# Mutating a minibinder against an L,D-transpeptidase domain

The site poses a problem of mixed chemistry: a helical binder has to cover strands and loops where charged arginines lie beside nonpolar side chains. The target is an L,D-transpeptidase (L,D-TPase) catalytic domain-containing protein from Alphaproteobacteria. Nothing here is measured; every structure and outcome is computed.

Target sequence: MTSLSRVRVARRPGCRSEGLLFAGGRMLRCALGRNGIRALKREGDGATPAGRFPFGRAWWRADRGLPPAGNLRQRRIRRDDGWCDAPGAACYNRPVRLPCRASHEEMWRADGLYDLVVEIGWNLSPRRSRHGSAIFLHAARPGSGFTDLAPTAGCVALRPADLRRLAARLGPRTRLVVCL

Starting binder: DEFQELMAEIKNSDLNEKEARSYRSELFNTFVRLMEQGEATDEEEDEFMEKIEALNDKIERLKKEREEQ

Predicted complex (target, then binder):
Amino acid sequence: MTSLSRVRVARRPGCRSEGLLFAGGRMLRCALGRNGIRALKREGDGATPAGRFPFGRAWWRADRGLPPAGNLRQRRIRRDDGWCDAPGAACYNRPVRLPCRASHEEMWRADGLYDLVVEIGWNLSPRRSRHGSAIFLHAARPGSGFTDLAPTAGCVALRPADLRRLAARLGPRTRLVVCL
Amino acid sequence: DEFQELMAEIKNSDLNEKEARSYRSELFNTFVRLMEQGEATDEEEDEFMEKIEALNDKIERLKKEREEQ
């Protein structure tokens, strides 16, 4: 299957954290950061970054399903996989092996939100300290409002089935465009 | 069509904050309808995204001007 060239996200007017994602002539509901979309995001600000980004690797839980289809590089999530979010650390905004002294997320989550995770290329190369880390495309927690999806801390979240279908259409040349 | 007429109306208007918010909502809803009907072209999606970004920027600028008074 040929990968999409673009995936676009627009915030729903009047809503801070509810959006629509447009991909290949389809429209999907998505959740955004609780503090909306910002062009100049910072670590911990709860905002989804605006801009144009490549996707990175797709991470998946082998104990919970098959690897996603699509053309992104894939990495099986291990129990000792983390993602560093410590702004001053050499590993800032990078995968790390646990245990790790630097602040980090654990990729092996019990709640299933990271059963499939796609890296969004905000602040990955080059990195700037304190500009934000761990911005992913991942499964949404149920919520309320237009999307029925809970806000994120800056990631873009989709219903699990939508996420898997979208991931199958992503490749190294696909760009995520988040509208300010 | 309705989308192109709305785009032209927005282009020809000197919008205050309230009007910009109203047009943003109307434009968003109109484009969603085109998508649901399978009638949105790639060009219209490009136009929509560009205009939504411009309206968001205008609204933010007007809001800051109001708050500084």
């Amino acid at each position: 299957m040929t990968s999409l060239s673009r995936v676009r996200v627009a915030r729903r007017p009047g809503c801070r954290s509810e959006g629509l994602l447009f991909a290949g002539g389809r429209m999907l509901r998505c959740a955004l950061g609780r503090n909306g979309i910002r062009a100049l995001k910072r670590e911990g600000d709860g905002a989804t970054p605006a801009g144009r980004f490549p996707f990175g690797r797709a991470w998946w839980r082998a104990d919970r399903g098959l690897p996603p289809a699509g053309n992104l590089r894939q990495r099986r999530i291990r129990r000792d996989d983390g993602w560093c979010d410590a702004p001053g650390a050499a590993c800032y905004n990078r995968p790390v092996r646990l245990p790790c002294r630097a602040s980090h997320e654990e990729m092996w989550r019990a709640d299933g939100l990271y059963d499939l995770v796609v890296e969004i290329g905000w602040n990955l190369s080059p990195r700037r300290s304190r500009h934000g880390s761990a911005i992913f495309l991942h499964a949404a927690r149920p919520g309320s409002g237009f999307t029925d999806l809970a806000p994120t801390a800056g990631c873009v979240a989709l219903r699990p089935a939508d996420l898997r279908r979208l991931a199958a259409r992503l490749g190294p040349r696909t760009r995520l465009v988040v509208c300010l | 069509d309705e989308f192109q007429e709305l785009m032209a109306e927005i282009k020809n208007s000197d919008l205050n904050e309230k009007e910009a918010r109203s047009y943003r909502s109307e434009l968003f809803n109109t484009f969603v309808r085109l998508m649901e009907q399978g009638e949105a072209t790639d060009e219209e999606e490009d136009e929509f995204m560009e205009k939504i970004e411009a309206l968001n920027d205008k609204i933010e600028r007007l809001k800051k001007e109001r708050e500084e008074q």

Mutations are always in the binder, whose second and third helices face the target. Each mutant is compared with the parent sequence, meaning the best design so far.

1. Phenylalanine 28 to lysine. In helix 2, Phe28 lies against the target's Arg11, Arg12, Pro13 and Leu20. The predicted consequence for complex formation is a large loss. No reliable binding arrangement emerges, probably because a positive charge suits neither the nonpolar patch nor the arginines beside it.

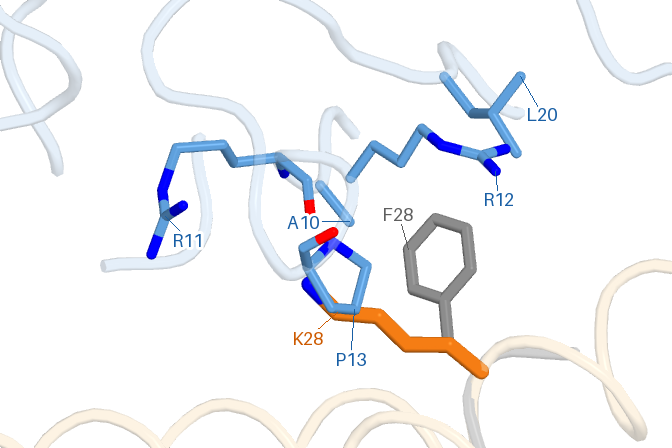
Phenylalanine 28 to lysine, overlaid on the parent's pose near target Arg11, Arg12, Pro13 and Leu20, with the old side chain gray, the new one orange and target residues blue. Only one of the repeated predictions is pictured each time, with dashes for its possible hydrogen bonds; the text counts only contacts that most of the models share.

2. Phenylalanine 28 to tyrosine adds a hydroxyl to the same ring. Modelled target binding is greatly diminished. The binder again has no dependable placement; the hydroxyl may be costly to bury against this patch.

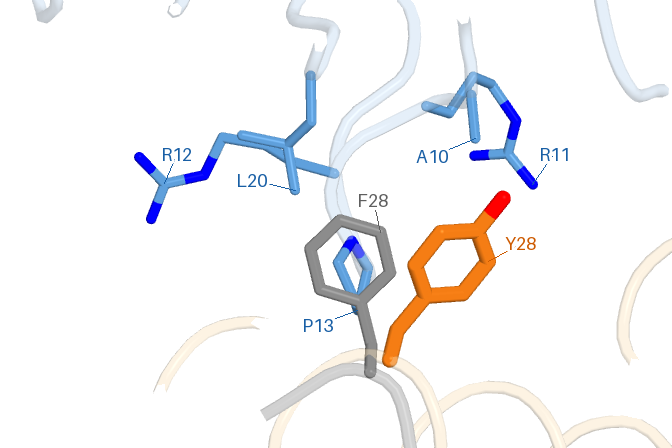
Phenylalanine 28 to tyrosine, with target Arg11, Arg12, Pro13 and Leu20.

3. Glutamate 26 to arginine, with glutamate 53 to lysine. Glu26, in helix 2, has no lasting target contact; Glu53, in helix 3, touches the target's Cys179 and Leu180. With both mutations in the sequence, affinity is expected to be higher. Arg26 also stays clear of the target, Lys53 keeps only Cys179, and binder Asn56 stops resting against Leu180. These contacts do not explain the gain, and neither mutation can be credited alone. Both enter the parent sequence.

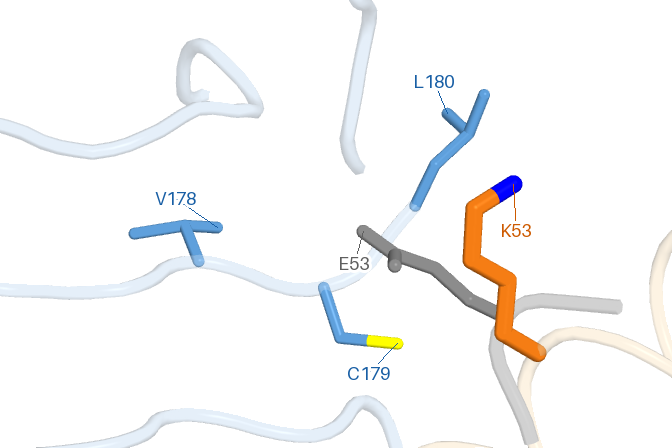
Glutamate 53 to lysine, with target Val178, Cys179 and Leu180.

4. Methionine 49 to phenylalanine. From helix 3, Met49 reaches the target's Arg8, Ala10, Phe22 and Cys179. The computed effect on complex formation is a gain. Phe49 keeps these partners, although binder Phe48 loses target Phe22 and binder Lys53 loses Cys179. A broad, rigid ring likely fills this space better than a flexible chain. Phe49 is carried forward.

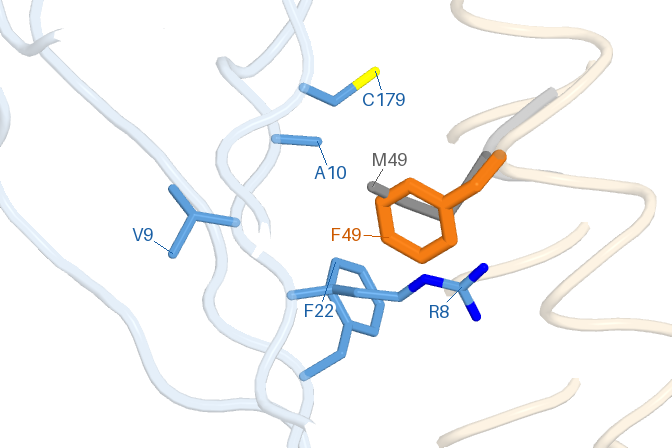
Methionine 49 to phenylalanine, with target Arg8, Ala10, Phe22 and Cys179.

5. Phenylalanine 31 to asparagine, with aspartate 46 to methionine. Phe31, in helix 2, meets target Phe22; Asp46, in helix 3, forms salt bridges with target Arg6 and Arg8. Predicted binding is sharply diminished. The complex cannot be placed with confidence. Losing the aromatic contact, the charge pairing or both could be responsible.

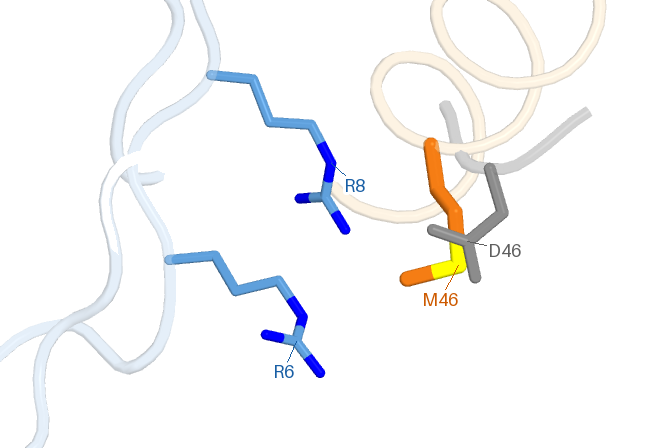
Aspartate 46 to methionine, with target Arg6 and Arg8.

6. Methionine 35 to phenylalanine, with aspartate 46 to tryptophan. Met35, in helix 2, covers the target's Phe22, Gly25, Arg26 and Met27, while Asp46 pairs with Arg6 and Arg8. Once these are in, predicted affinity is lower. Phe35 keeps the same neighbours, but Trp46 only grazes Arg8. The missing salt bridges are a plausible cause, though Phe35 may contribute.

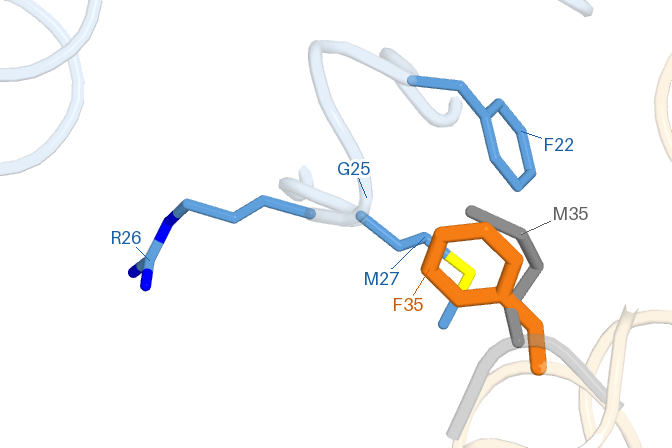
Methionine 35 to phenylalanine, with target Phe22, Gly25, Arg26 and Met27.

7. Glutamate 45 to glutamine. Glu45, in helix 3, makes a salt bridge with target Arg8. For complex formation, the prediction is a loss. Gln45 merely brushes target Gly25, and binder Phe49 loses Ala10. Since glutamine is about the same size, the negative charge appears to be what matters.

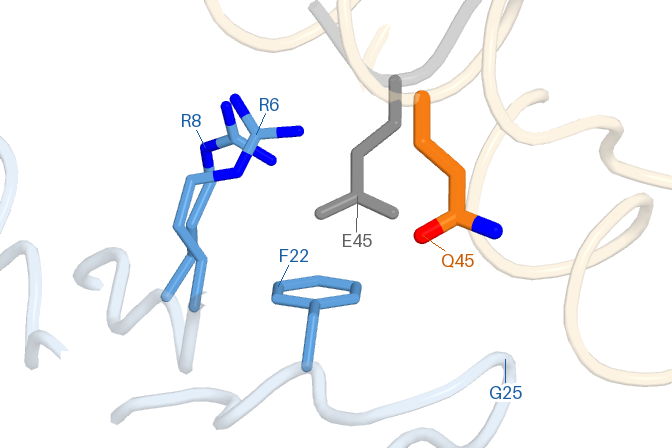
Glutamate 45 to glutamine, with target Arg6, Arg8, Phe22 and Gly25.

8. Phenylalanine 28 to tryptophan. In the present parent sequence, Phe28 touches the target's Ala10, Arg12, Pro13 and Leu20. Modelled binding is roughly preserved. Trp28 keeps those partners and adds Arg11. The patch seems to accept a larger, mostly nonpolar ring, so bulk alone is unlikely to explain the tyrosine result. The parent keeps Phe28.

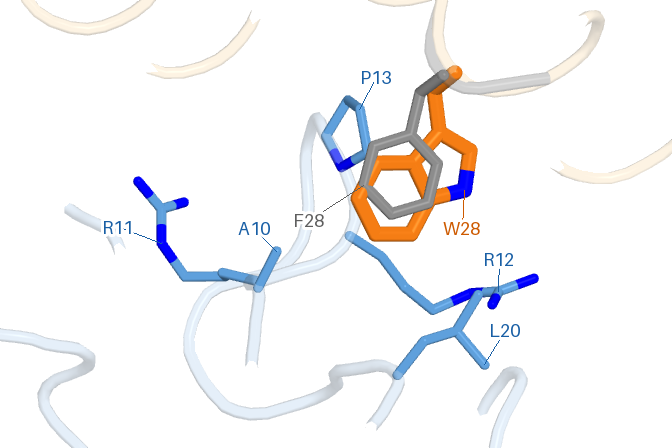
Phenylalanine 28 to tryptophan, with target Ala10, Arg11, Arg12, Pro13 and Leu20.

9. Glutamate 45 to glycine removes the side chain that pairs with target Arg8. With glycine in place, affinity is expected to be much lower. Gly45 has only a faint contact with target Phe22. Elsewhere, binder Glu36 gains a salt bridge to Arg29 and Phe49 reaches Val9, while binder Val32 loses Met27 and Met35 loses Gly25. Beyond removing the charge, glycine may loosen helix 3, which would explain a larger loss than with glutamine.

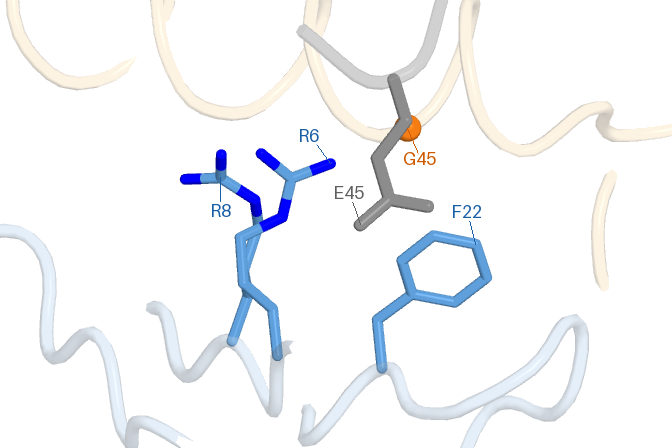
Glutamate 45 to glycine, with target Arg6, Arg8 and Phe22.

10. Phenylalanine 49 to leucine. The ring sits among the target's Arg8, Ala10, Phe22 and Cys179. The computed consequence for the complex is a large loss. Leu49 retains only Arg8, although binder Glu45 now touches Phe22. Leucine is nonpolar too, but apparently lacks the reach of methionine or phenylalanine.

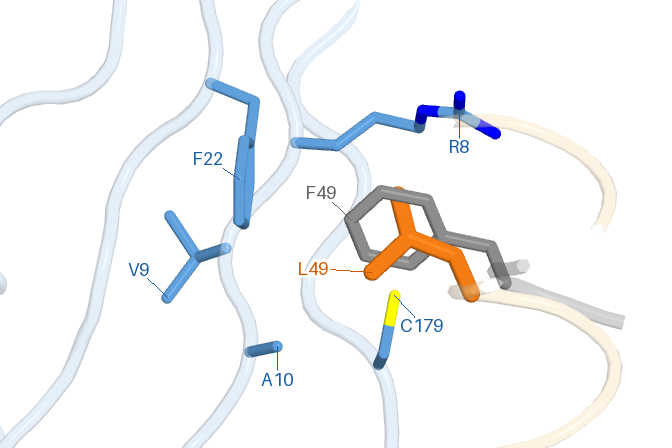
Phenylalanine 49 to leucine, with target Arg8, Ala10, Phe22 and Cys179.

11. Glutamate 45 to arginine, with phenylalanine 49 to valine. Both original residues contact target Arg8, and Phe49 also spans Ala10, Phe22 and Cys179. Predicted binding is severely diminished. No trustworthy arrangement of the complex appears. Arg45 would likely repel Arg8, and valine is shorter even than leucine, but their effects cannot be separated.

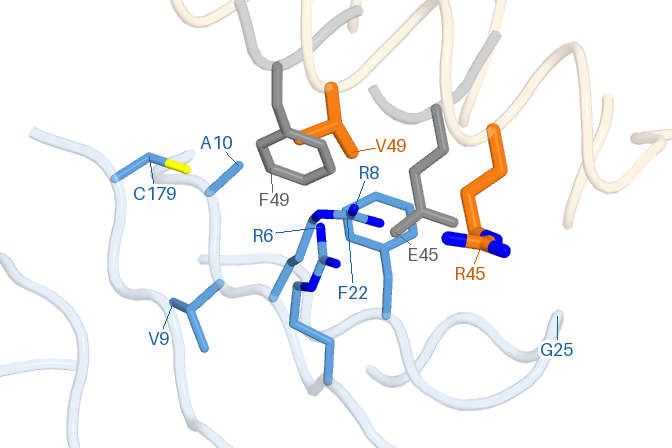
Glutamate 45 to arginine and phenylalanine 49 to valine, with target Arg8, Ala10, Phe22 and Cys179.

12. Arginine 24 to glutamate, with glutamate 36 to aspartate, both in helix 2. Arg24 rests on target Pro13, near the like-charged Arg11; Glu36 lies against target Met27. Once both are in the sequence, computed affinity is lower. Glu24 keeps Pro13 and forms a salt bridge with Arg11, while the shorter Asp36 hardly reaches Met27. That weakened contact, or aspartate's poorer fit in a helix, may outweigh the new charge pair, though neither mutation is tested alone.

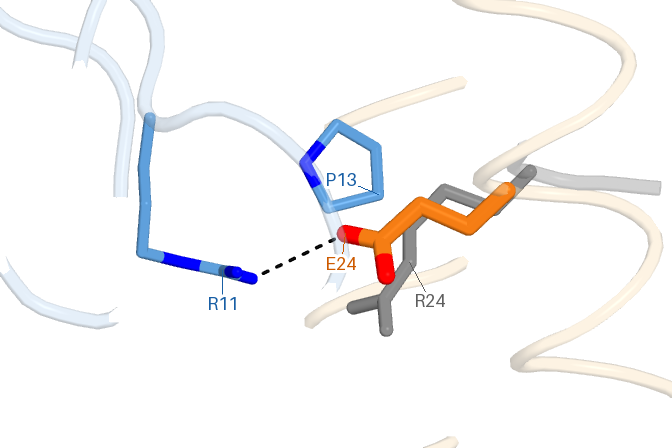
Arginine 24 to glutamate, with target Arg11 and Pro13.

13. Phenylalanine 28 to proline replaces the side chain on the target's Ala10, Arg12, Pro13 and Leu20. The predicted result for complex formation is a heavy loss. The binder's position becomes uncertain. Proline offers no aromatic surface and probably distorts helix 2.

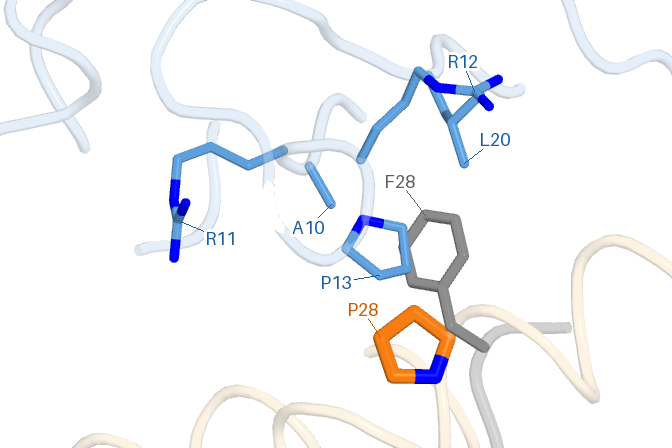
Phenylalanine 28 to proline, with target Ala10, Arg12, Pro13 and Leu20.

14. Methionine 35 to tryptophan. Met35 lies across the target's Phe22, Gly25, Arg26 and Met27. Modelled binding is diminished. Trp35 touches the same residues, so the contacts give no explanation. Flexible methionine may follow this surface better than a rigid ring, which would also fit mutant 6.

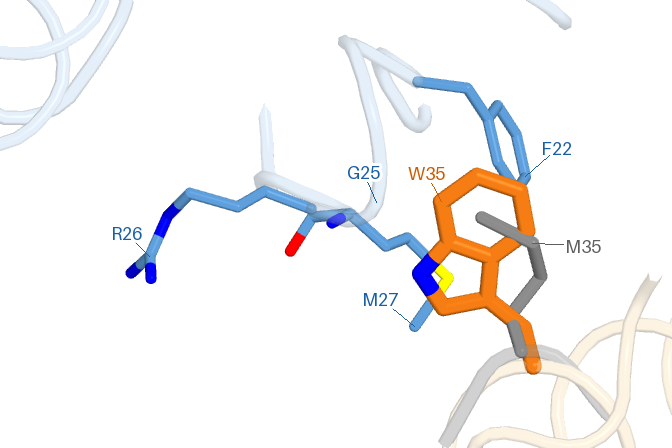
Methionine 35 to tryptophan, with target Phe22, Gly25, Arg26 and Met27.

15. Isoleucine 52 to phenylalanine. In helix 3, Ile52 makes only glancing contact with target Cys179. With this mutation in the sequence, affinity is expected to be much higher. Phe52 settles against target Ala10 and Pro13, and binder Asn56 again rests on Leu180. The ring likely fills nonpolar space that isoleucine cannot reach. Phe52 joins the parent sequence.

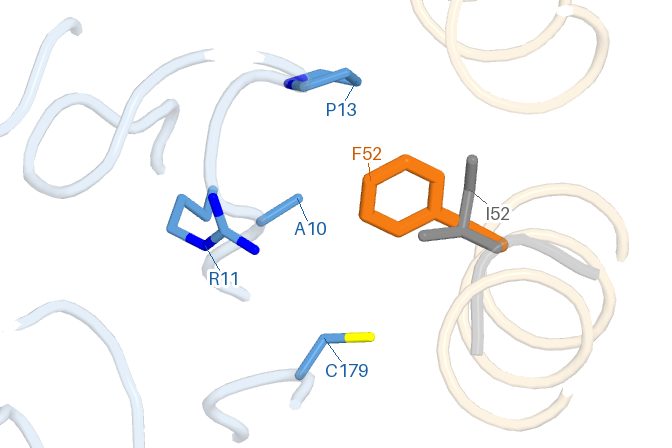
Isoleucine 52 to phenylalanine, with target Ala10, Arg11, Pro13 and Cys179.

16. Asparagine 12 to alanine, with phenylalanine 28 to tryptophan. Asn12, in helix 1, has no persistent target contact; Phe28 now touches the target's Arg12, Pro13 and Leu20. The computed consequence for complex formation is essentially no difference. Ala12 stays off the interface, and Trp28 adds target Ala10 and Arg11. As in mutant 8, wider contact brings no evident benefit, and the parent sequence stands.

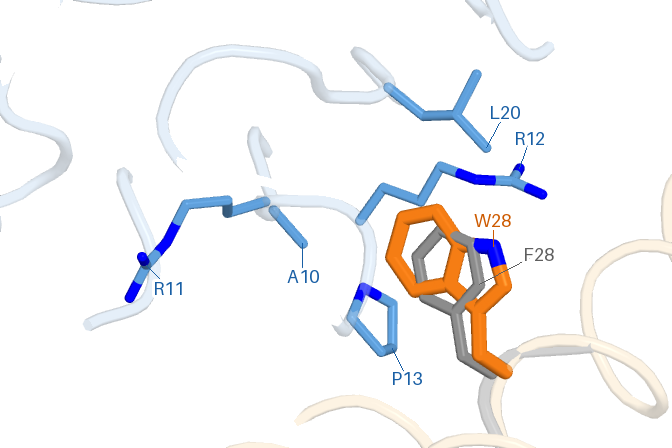
Phenylalanine 28 to tryptophan, with target Ala10, Arg11, Arg12, Pro13 and Leu20.

The best design is mutant 15, which differs from the start by Arg26, Phe49, Phe52 and Lys53. Its interface is modelled with confidence, and it is predicted to bind much better than the starting binder.

Final binder: DEFQELMAEIKNSDLNEKEARSYRSRLFNTFVRLMEQGEATDEEEDEFFEKFKALNDKIERLKKEREEQ

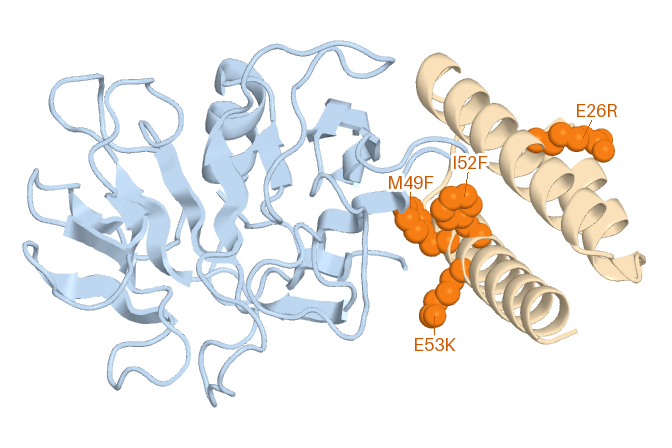
The whole final complex, with the target pale blue, the binder pale orange and the side chains that differ from the start as orange spheres.

The predictions favor aromatic rings over the target's nonpolar patches: binder Phe28 on Pro13 and Leu20, Phe49 among Arg8, Ala10, Phe22 and Cys179, and Phe52 on Ala10 and Pro13. Tryptophan serves about equally at 28, while position 35 does best with methionine. Beside this core, they favor negative charge facing target Arg8 and Arg6, supplied by binder Glu45 and, on less direct evidence, Asp46. Binder Phe31 on Phe22, Val32 on Met27 and Asn56, hydrogen-bonded to the Leu180 backbone, also support the modelled interface, though none is varied alone.

The predictions argue against lysine, tyrosine or proline at 28, short branched side chains at 49, bulky rings at 35, and removing the negative charge at 45.